# Shaping a nanobody against a DUF397 protein

The target, a bacterial DUF397 domain-containing protein: MTVERYAFNDCEATTAAGVPLRIPAGVHHVERRSLVFRVRLGGRELDLTLAEWERLLDAGCVGPVVAAADPPGTGETHPG

The starting nanobody: QVQLVETGGGLVQAGGSLRLSCVASGGLSRVRTVGWFRQAPGKERDFVAGIFWRNGNTYYQDSVKGRFTISRDNAKNTVYLQMNSLKPEDTAVYYCKAFVRSGTPGNLGYDVWGRGTLVTVSS

The two are predicted to dock like this:
């Protein structure tokens, strides 16, 4: 299981159980599980379906704050 | 599709300031965030600051809060990193990155990187 940090824009979301709630602005840890994306909000967790996660990404309410791994064999070079 | 070009790097003394620019071009309708990352020699690439493309909300790594400001000029499709109170530990190659939605269900998106611009902070 991979846990990553994501930046959130004070987002309104519906949990996988159908419960509407507001995700506060800030950087939160998100665990990618087989059926859900689990957002860690201090002392609680909430689960979002893939469809809801994709909706938040499309709306520009969530973005990753980590670098993606470089693809193998790209040969990418940097000045320096 | 999306292309990013960083400029504004250089040599600066500790306590000084520098402004980096990242010019975005190509098909930008699916860009969702733009951010700055940096990589010092022998270190992993690390997050610095980001901005949401839609509404301009910003977020920062703790070590740069209060010293660095990310901003955007919508008319120029340009994202800036204003770096104040620079320290030798800020020395790194600074990369601009865009997070782009693919439009394909099940595909969460991909990153586009610039080539980087070197910032050297001397003591």
């Amino acid at each position: 299981m991979t846990v990553e940090r994501y930046a959130f824009n004070d987002c309104e979301a519906t949990t996988a159980a159908g419960v509407p709630l507001r995700i506060p602005a800030g950087v939160h840890h998100v665990e990618r599980r087989s059926l859900v994306f689990r957002v860690r909000l201090g002392g609680r967790e909430l689960d979002l379906t893939l469809a809801e996660w994709e909706r938040l990404l499309d709306a520009g309410c969530v973005g990753p704050v980590v670098a993606a791994a470089d693809p193998p064999g790209t040969g990418e070079t940097h000045p320096g | 599709q999306v292309q990013l070009v960083e400029t504004g790097g250089g040599l600066v003394q500790a306590g000084g300031s520098l402004r980096l620019s990242c010019v975005a071009s190509g098909g930008l309708s699916r860009v969702r965030t733009v951010g700055w990352f940096r990589q010092a020699p022998g270190k992993e690439r690390d997050f610095v600051a980001g901005i949401f493309w839609r509404n301009g909300n910003t977020y920062y790594q703790d070590s740069v809060k209060g010293r660095f400001t990310i901003s955007r000029d919508n008319a120029k499709n340009t994202v800036y990193l204003q770096m104040n109170s620079l320290k030798p530990e800020d020395t790194a190659v600074y990369y601009c990155k865009a997070f782009v939605r693919s439009g394909t269900p099940g595909n969460l998106g991909y990153d586009v990187w610039g080539r980087g611009t070197l910032v050297t902070v001397s003591s």

The site includes a target helix bearing Glu54, Leu57 and Asp58, a largely nonpolar stretch from Gly60 to Ala67, and a patch from Ala7 to Asn9. The binder meets it with its three CDR loops and part of its framework. Numbering is sequential along each chain and follows no antibody scheme.

All structures and binding effects here are model predictions, not experimental findings. Each step makes substitutions in the incumbent, the best binder so far, and they carry forward only if they improve on it. Residues belong to the binder unless marked as the target's.

## CDR2 and CDR3 across the site

Q: Would Phe52 to Asn hurt how this binder sticks to the target?

A: Yes, it's predicted to hurt badly. In CDR2, the ring nestles against target Ala7, Phe8, Asn9, Gly60, Cys61 and Val62. A small polar amide probably cannot cover that surface, and the variant finds no reliable placement.

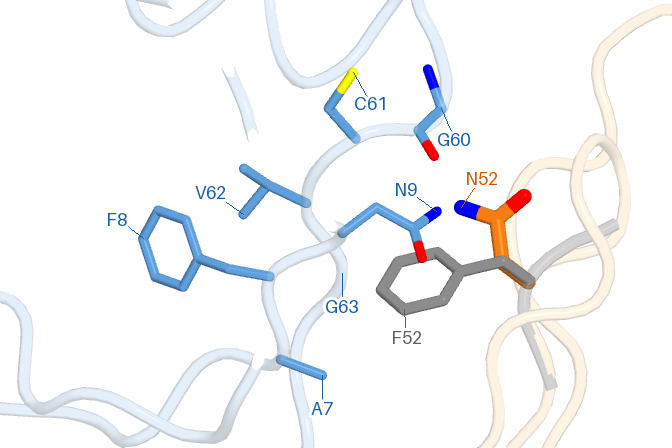
Phe52 to Asn, overlaid on the earlier pose, with the old side chain gray, the new one orange, and target residues including Phe8 and Val62 blue. In every panel, a dashed line is a polar contact in that particular model; the text follows the consensus of the predictions, so the two can differ.

Q: Does the variant with Asn57 to Gly and Phe99 to Arg bind more tightly than the incumbent?

A: No, it is predicted to bind far less tightly, and its pose is uncertain. Asn57 hydrogen-bonds to target Asn9, while Phe99 rests on target Leu57 and Pro64. Removing the first side chain or putting charge on that nonpolar patch could each be responsible.

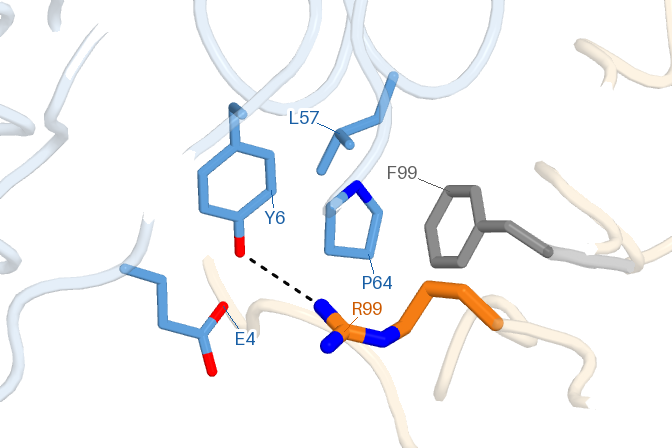
Phe99 to Arg, with target Leu57 and Pro64.

Q: Can you tell me whether Arg54 to Leu damages the interface?

A: No, it is expected to benefit binding, and Leu54 joins the incumbent. Arginine grazes target Ala59, while leucine brushes target Asp58, Ala59 and Gly60. Such light contacts do not clearly explain the gain.

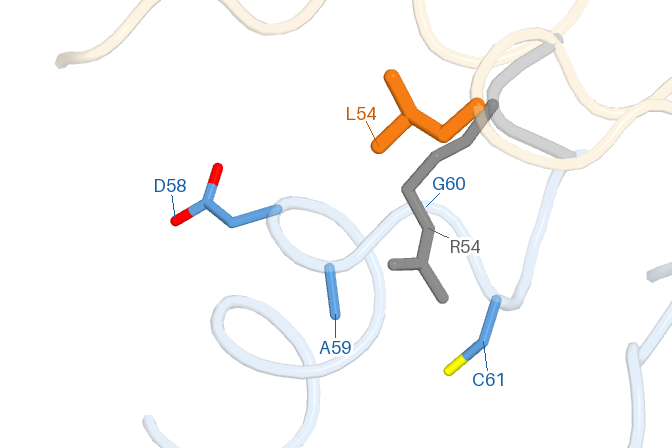
Arg54 to Leu, beside target Asp58 through Cys61.

Q: Give me a call on Arg101 to Tyr with Asp111 to Tyr: keep, cut, or indifferent?

A: Cut; predicted binding worsens sharply, leaving no trustworthy pose. Arg101 lies against target Leu57 and forms a salt bridge with target Asp58, whereas Asp111 only skims target Glu76. Losing the charge pair is a plausible cause, though the substitutions are not separated here.

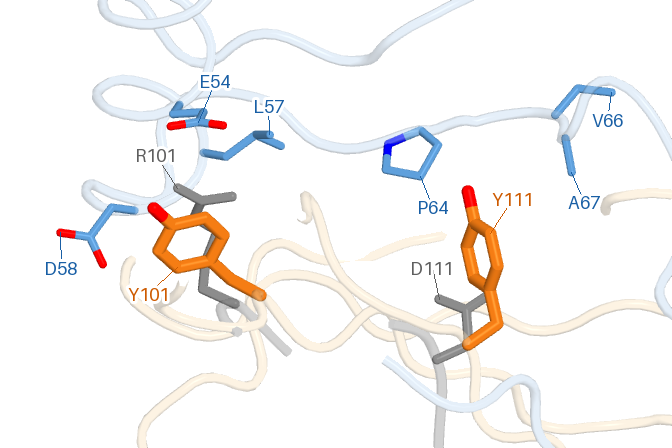
Arg101 to Tyr and Asp111 to Tyr, with target Leu57, Asp58 and Pro64.

Q: Does Asn57 to Ser represent an improvement in binding?

A: Yes, a predicted improvement, and Ser57 carries forward. Serine keeps the hydrogen bond to target Asn9 with a shorter side chain, which may fit more easily.

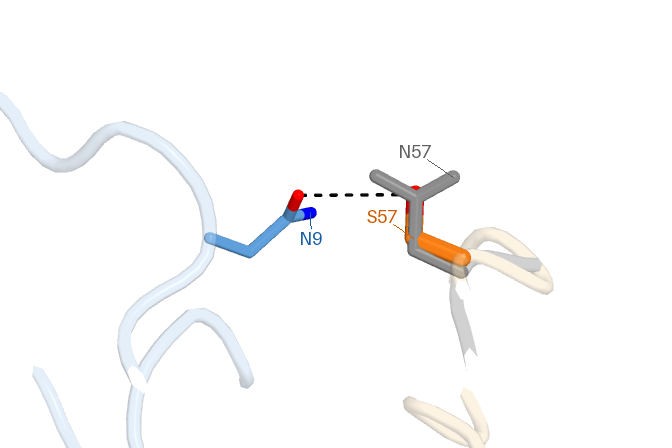
Asn57 to Ser, beside target Asn9.

Q: Would Leu54 to Arg with Lys97 to His hurt the binder's grip?

A: Yes, it's predicted to hurt greatly, and no convincing pose emerges. Leu54 has only its light contacts, and Lys97 just reaches target Pro64. The pair undoes an earlier gain, but these contacts do not explain so large a loss.

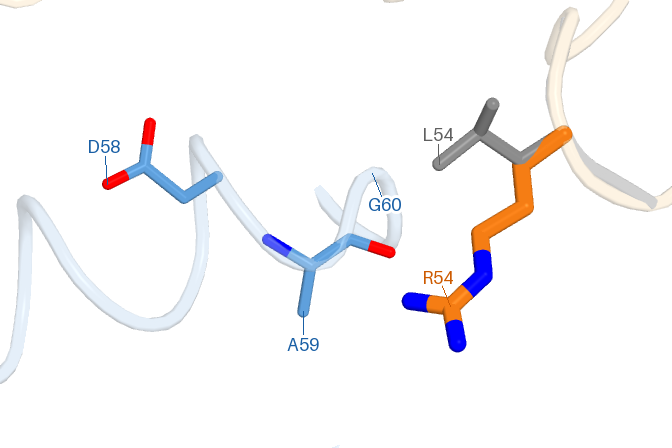
Leu54 to Arg, overlaid on the earlier pose beside target Asp58, Ala59 and Gly60.

## Along the target helix and the stretch beyond it

Q: Does the Asp111 to Ser variant bind more tightly than the incumbent?

A: No, about as tightly in the model, so Asp111 stays. Glancing contacts with target Pro64, Ala68 and His78 give way to one with target Asp70. The aspartate apparently contributes little.

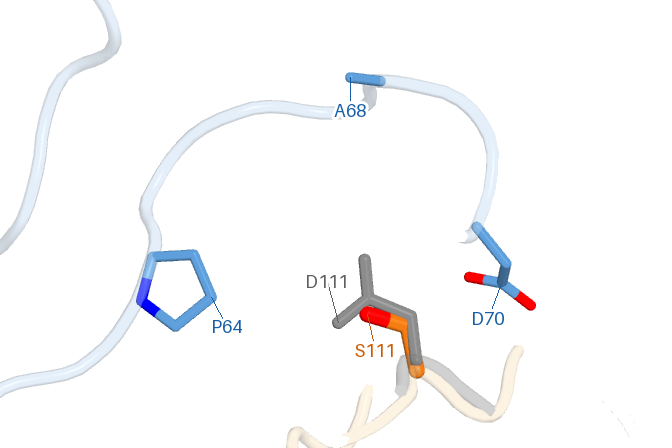
Asp111 to Ser, with target Pro64, Ala68 and Asp70.

Q: Can you tell me whether Phe99 to Val damages the interface?

A: Yes, predicted binding suffers heavily, with no dependable pose. Valine is still hydrophobic, but probably too short to span target Leu57 and Pro64 as the ring does.

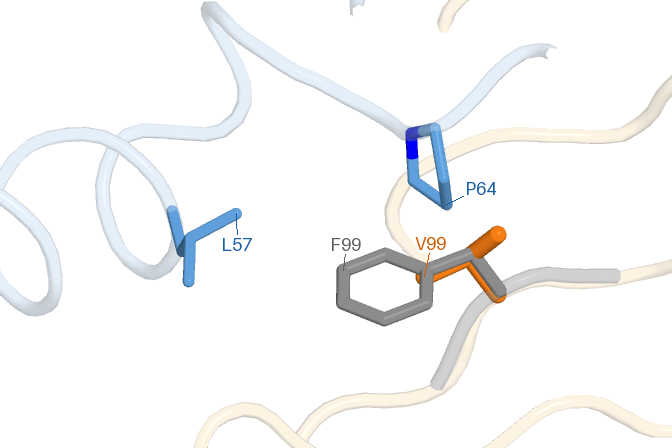
Phe99 to Val, overlaid on the earlier pose with target Leu57 and Pro64.

Q: Your call on Arg101 to Thr: keep, cut, or indifferent?

A: Cut; computed binding is far worse. Threonine still touches target Leu57 and hydrogen-bonds to target Asp58, but the pose shifts and CDR1's Arg32 takes over the salt bridge. A charge pair made from elsewhere seems a poor replacement.

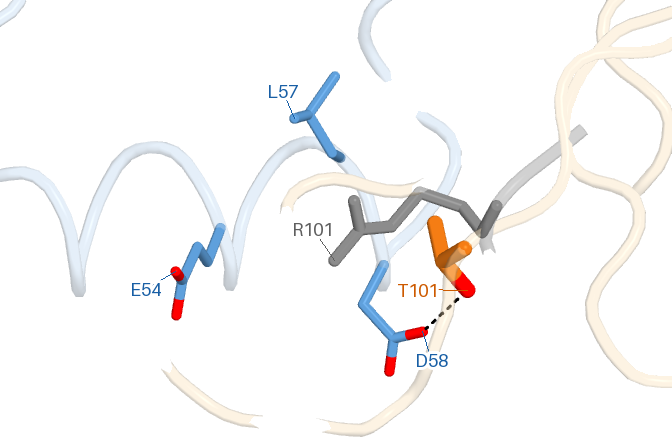
Arg101 to Thr, with target Glu54, Leu57 and Asp58.

Q: Does Leu54 to Arg with Thr104 to Arg represent an improvement?

A: No; predicted binding is about the same, and the incumbent stands. Arg54 now hydrogen-bonds to the backbone of target Asn9 and Gly60 and leans on target Gly60 and Cys61, while Arg32 gains a bond to the backbone of target Leu57. Position 104 loses its faint touch on target Glu54. More contacts need not make a better design.

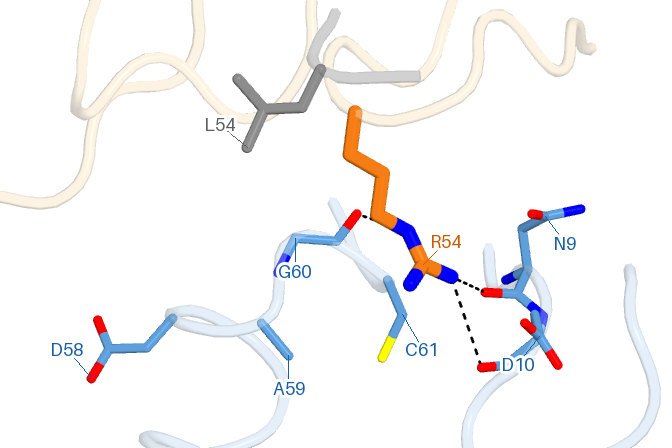
Leu54 to Arg, with target Asn9, Gly60 and Cys61.

Q: Would Asp111 to Arg hurt how this binder sticks?

A: No, the model predicts no real effect, so it is not adopted. Arginine settles against target Pro64 and forms a salt bridge with target Asp70, and Lys97 gains a hydrogen bond to the backbone of target Pro64. A bridge to a possibly mobile loop may be worth little.

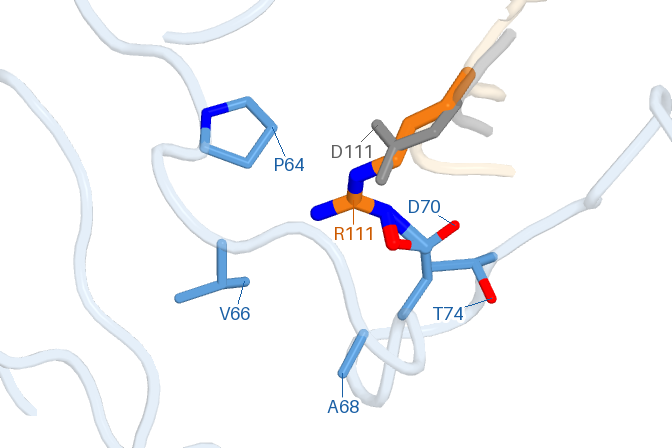
Asp111 to Arg, with target Pro64 and Asp70.

Q: Does the variant with Tyr110 to Lys and Asp111 to Leu bind more tightly than the incumbent?

A: Yes, it is predicted to, and both substitutions carry forward. Position 110 makes no lasting target contact before or after. Leu111 brushes target Pro64 and Val66, nonpolar neighbours that may suit it, though neither substitution can be credited alone. Lys97 again gains its backbone bond, which came without improvement in the previous step.

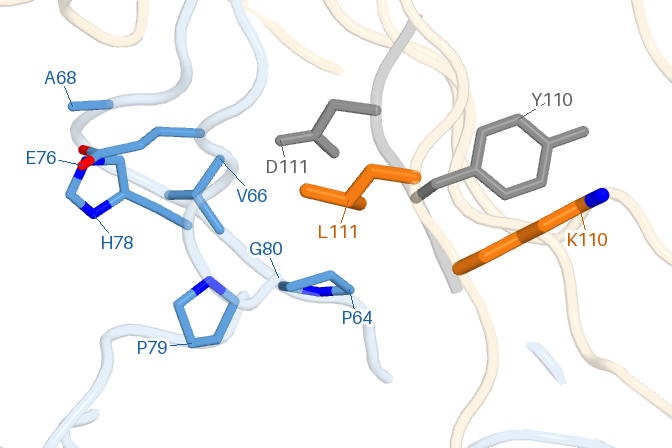
Tyr110 to Lys and Asp111 to Leu, with target Pro64, Val66 and His78.

## The loops facing target Asn9, the helix and Pro64

Q: Can you tell me whether Asn55 to Leu damages the interface?

A: No, predicted binding holds level, and Asn55 stays. A marginal touch on target Asn9 becomes firmer packing against target Asn9 and Cys61, with no evident benefit.

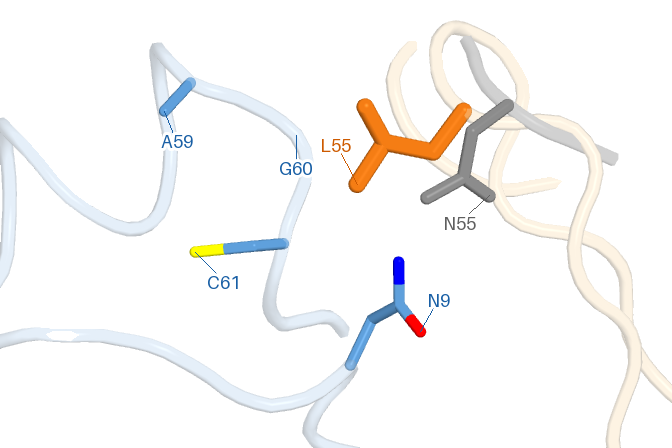
Asn55 to Leu, with target Asn9 and Cys61.

Q: Give me a call on Arg101 to Asn: keep, cut, or indifferent?

A: Cut; modelled binding falls steeply, and the binder cannot be placed with confidence. Asparagine is short and neutral, so it probably cannot both lie along target Leu57 and pair with target Asp58.

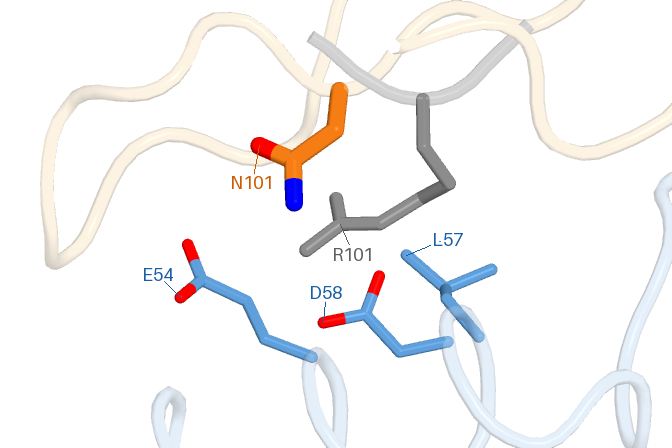
Arg101 to Asn, with target Glu54, Leu57 and Asp58.

Q: Does Gly106 to Thr represent an improvement in binding?

A: No, a large predicted regression. The glycine backbone hydrogen-bonds to target Glu54, whereas threonine keeps no stable contact. Glycine may permit a loop shape that a branched residue resists.

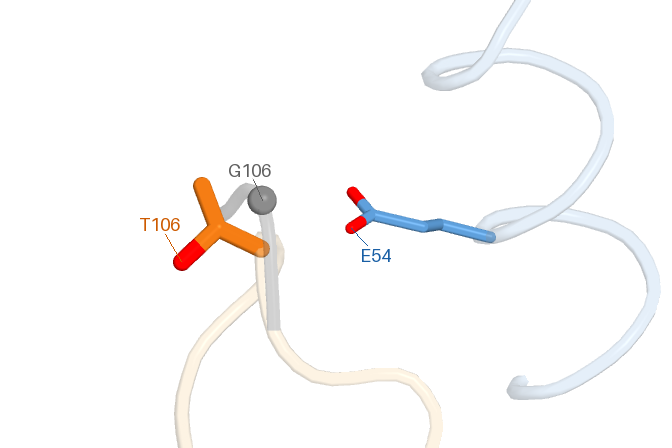
Gly106 to Thr, with target Glu54.

Q: Would Leu54 to Val hurt the binder's grip?

A: Yes, it's predicted to hurt. Valine still grazes target Ala59 and Gly60 but no longer reaches target Asp58, while Arg32 gains a bond to the backbone of target Leu57. Leucine's shape may fit better, although the contacts are too faint to say.

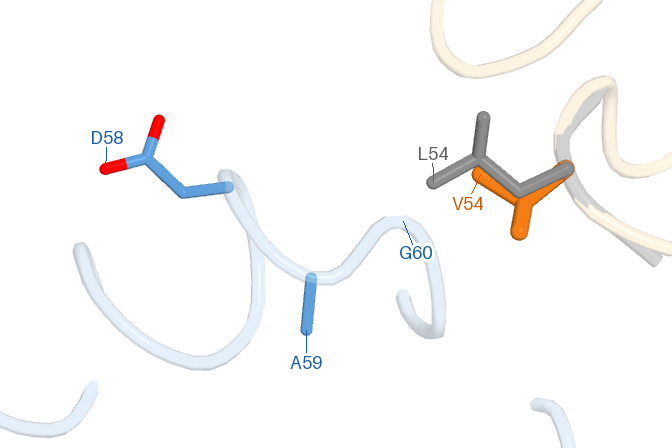
Leu54 to Val, with target Asp58, Ala59 and Gly60.

Q: Does the variant with Thr33 to Ser and Leu111 to His bind more tightly than the incumbent?

A: No, far less tightly in the model. Position 33 skims target Gly63 and Pro64 either way, while His111 presses on that proline. The binder moves: Arg101 gains contact with target Glu54, but Arg32 loses its packing against target Asp58 and Lys97 loses its backbone bond. Either substitution could drive this.

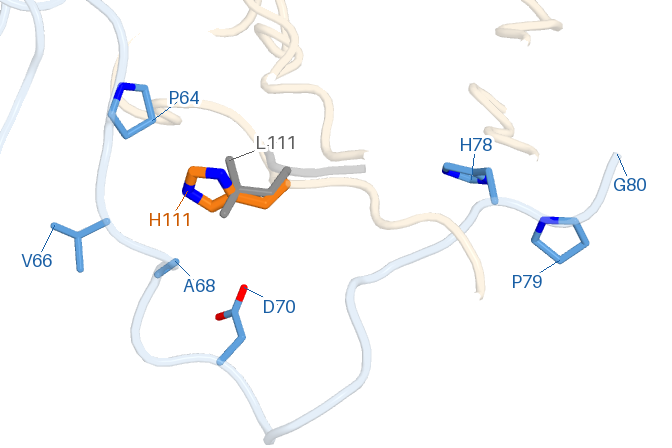
Leu111 to His, with target Pro64 and Val66.

Q: Can you tell me whether Phe99 to Pro damages the interface?

A: Yes, binding is expected to suffer severely, and no reliable pose remains. Like valine, proline lacks the ring's reach across target Leu57 and Pro64, and it may also distort the CDR3 backbone.

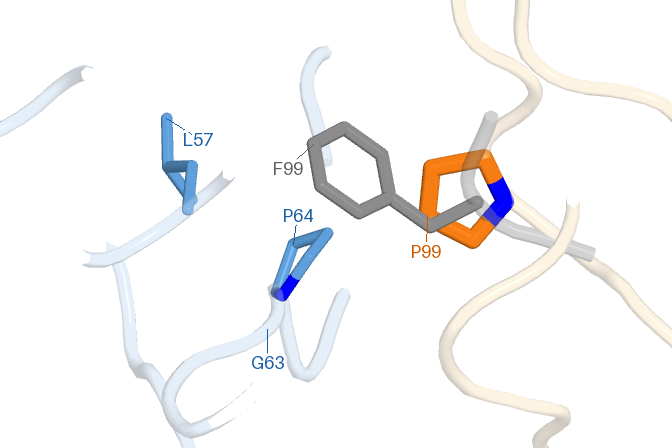
Phe99 to Pro, overlaid on the earlier pose with target Leu57, Gly63 and Pro64.

Q: Your call on Ser57 to Trp: keep, cut, or indifferent?

A: Cut; predicted binding worsens greatly. Tryptophan lies against target Asn9 and Ala25, but serine's hydrogen bond disappears and the pose shifts, suggesting too much bulk.

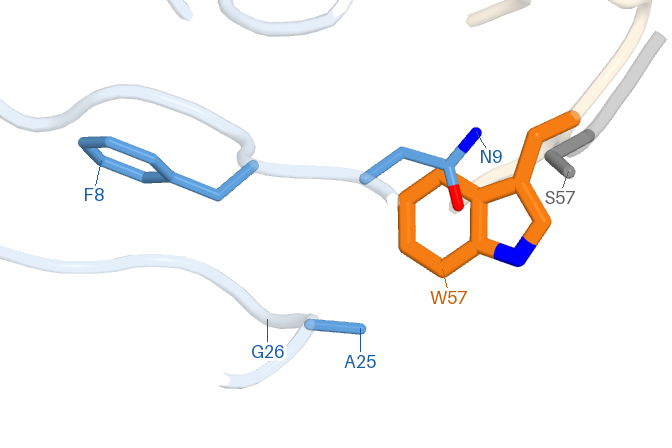
Ser57 to Trp, with target Asn9 and Ala25.

## The whole interface

The best design overall: QVQLVETGGGLVQAGGSLRLSCVASGGLSRVRTVGWFRQAPGKERDFVAGIFWLNGSTYYQDSVKGRFTISRDNAKNTVYLQMNSLKPEDTAVYYCKAFVRSGTPGNLGKLVWGRGTLVTVSS

It carries Arg54 to Leu, Asn57 to Ser, Tyr110 to Lys and Asp111 to Leu. It is predicted to bind far better than the start, with moderate confidence in the modelled interface.

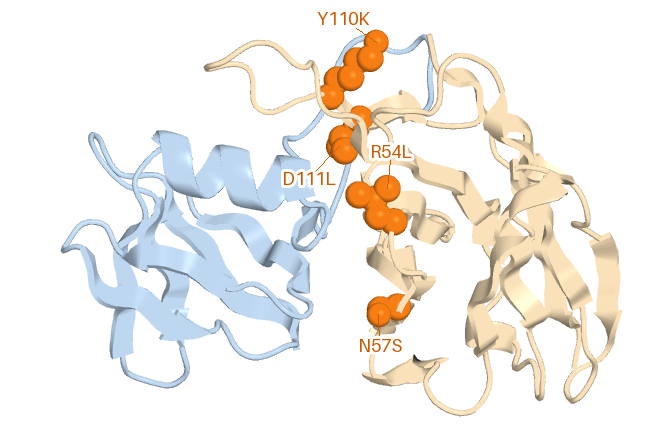
The final complex, with the target pale blue, the binder pale orange and the substituted side chains as orange spheres.

The predictions favor large aromatic side chains at two positions: Phe52 against target Ala7 to Asn9, Cys61 and Val62, and Phe99 across target Leu57 and Pro64. Along the helix, they favor long, positive Arg101 for target Asp58 and flexible Gly106 for target Glu54. Untested support comes from Arg32, from Leu108 against target Phe37, Trp53 and Leu57, and from framework residues along target Val65 to Pro71.

Around this core, the predictions favor a small hydrogen-bonding serine at 57, leucine at 54, and Lys110 together with Leu111. They argue against shrinking either aromatic anchor, neutralizing Arg101, or adding bulk at 57 or 106, and they give little reward for extra contacts alone at 55 or 111.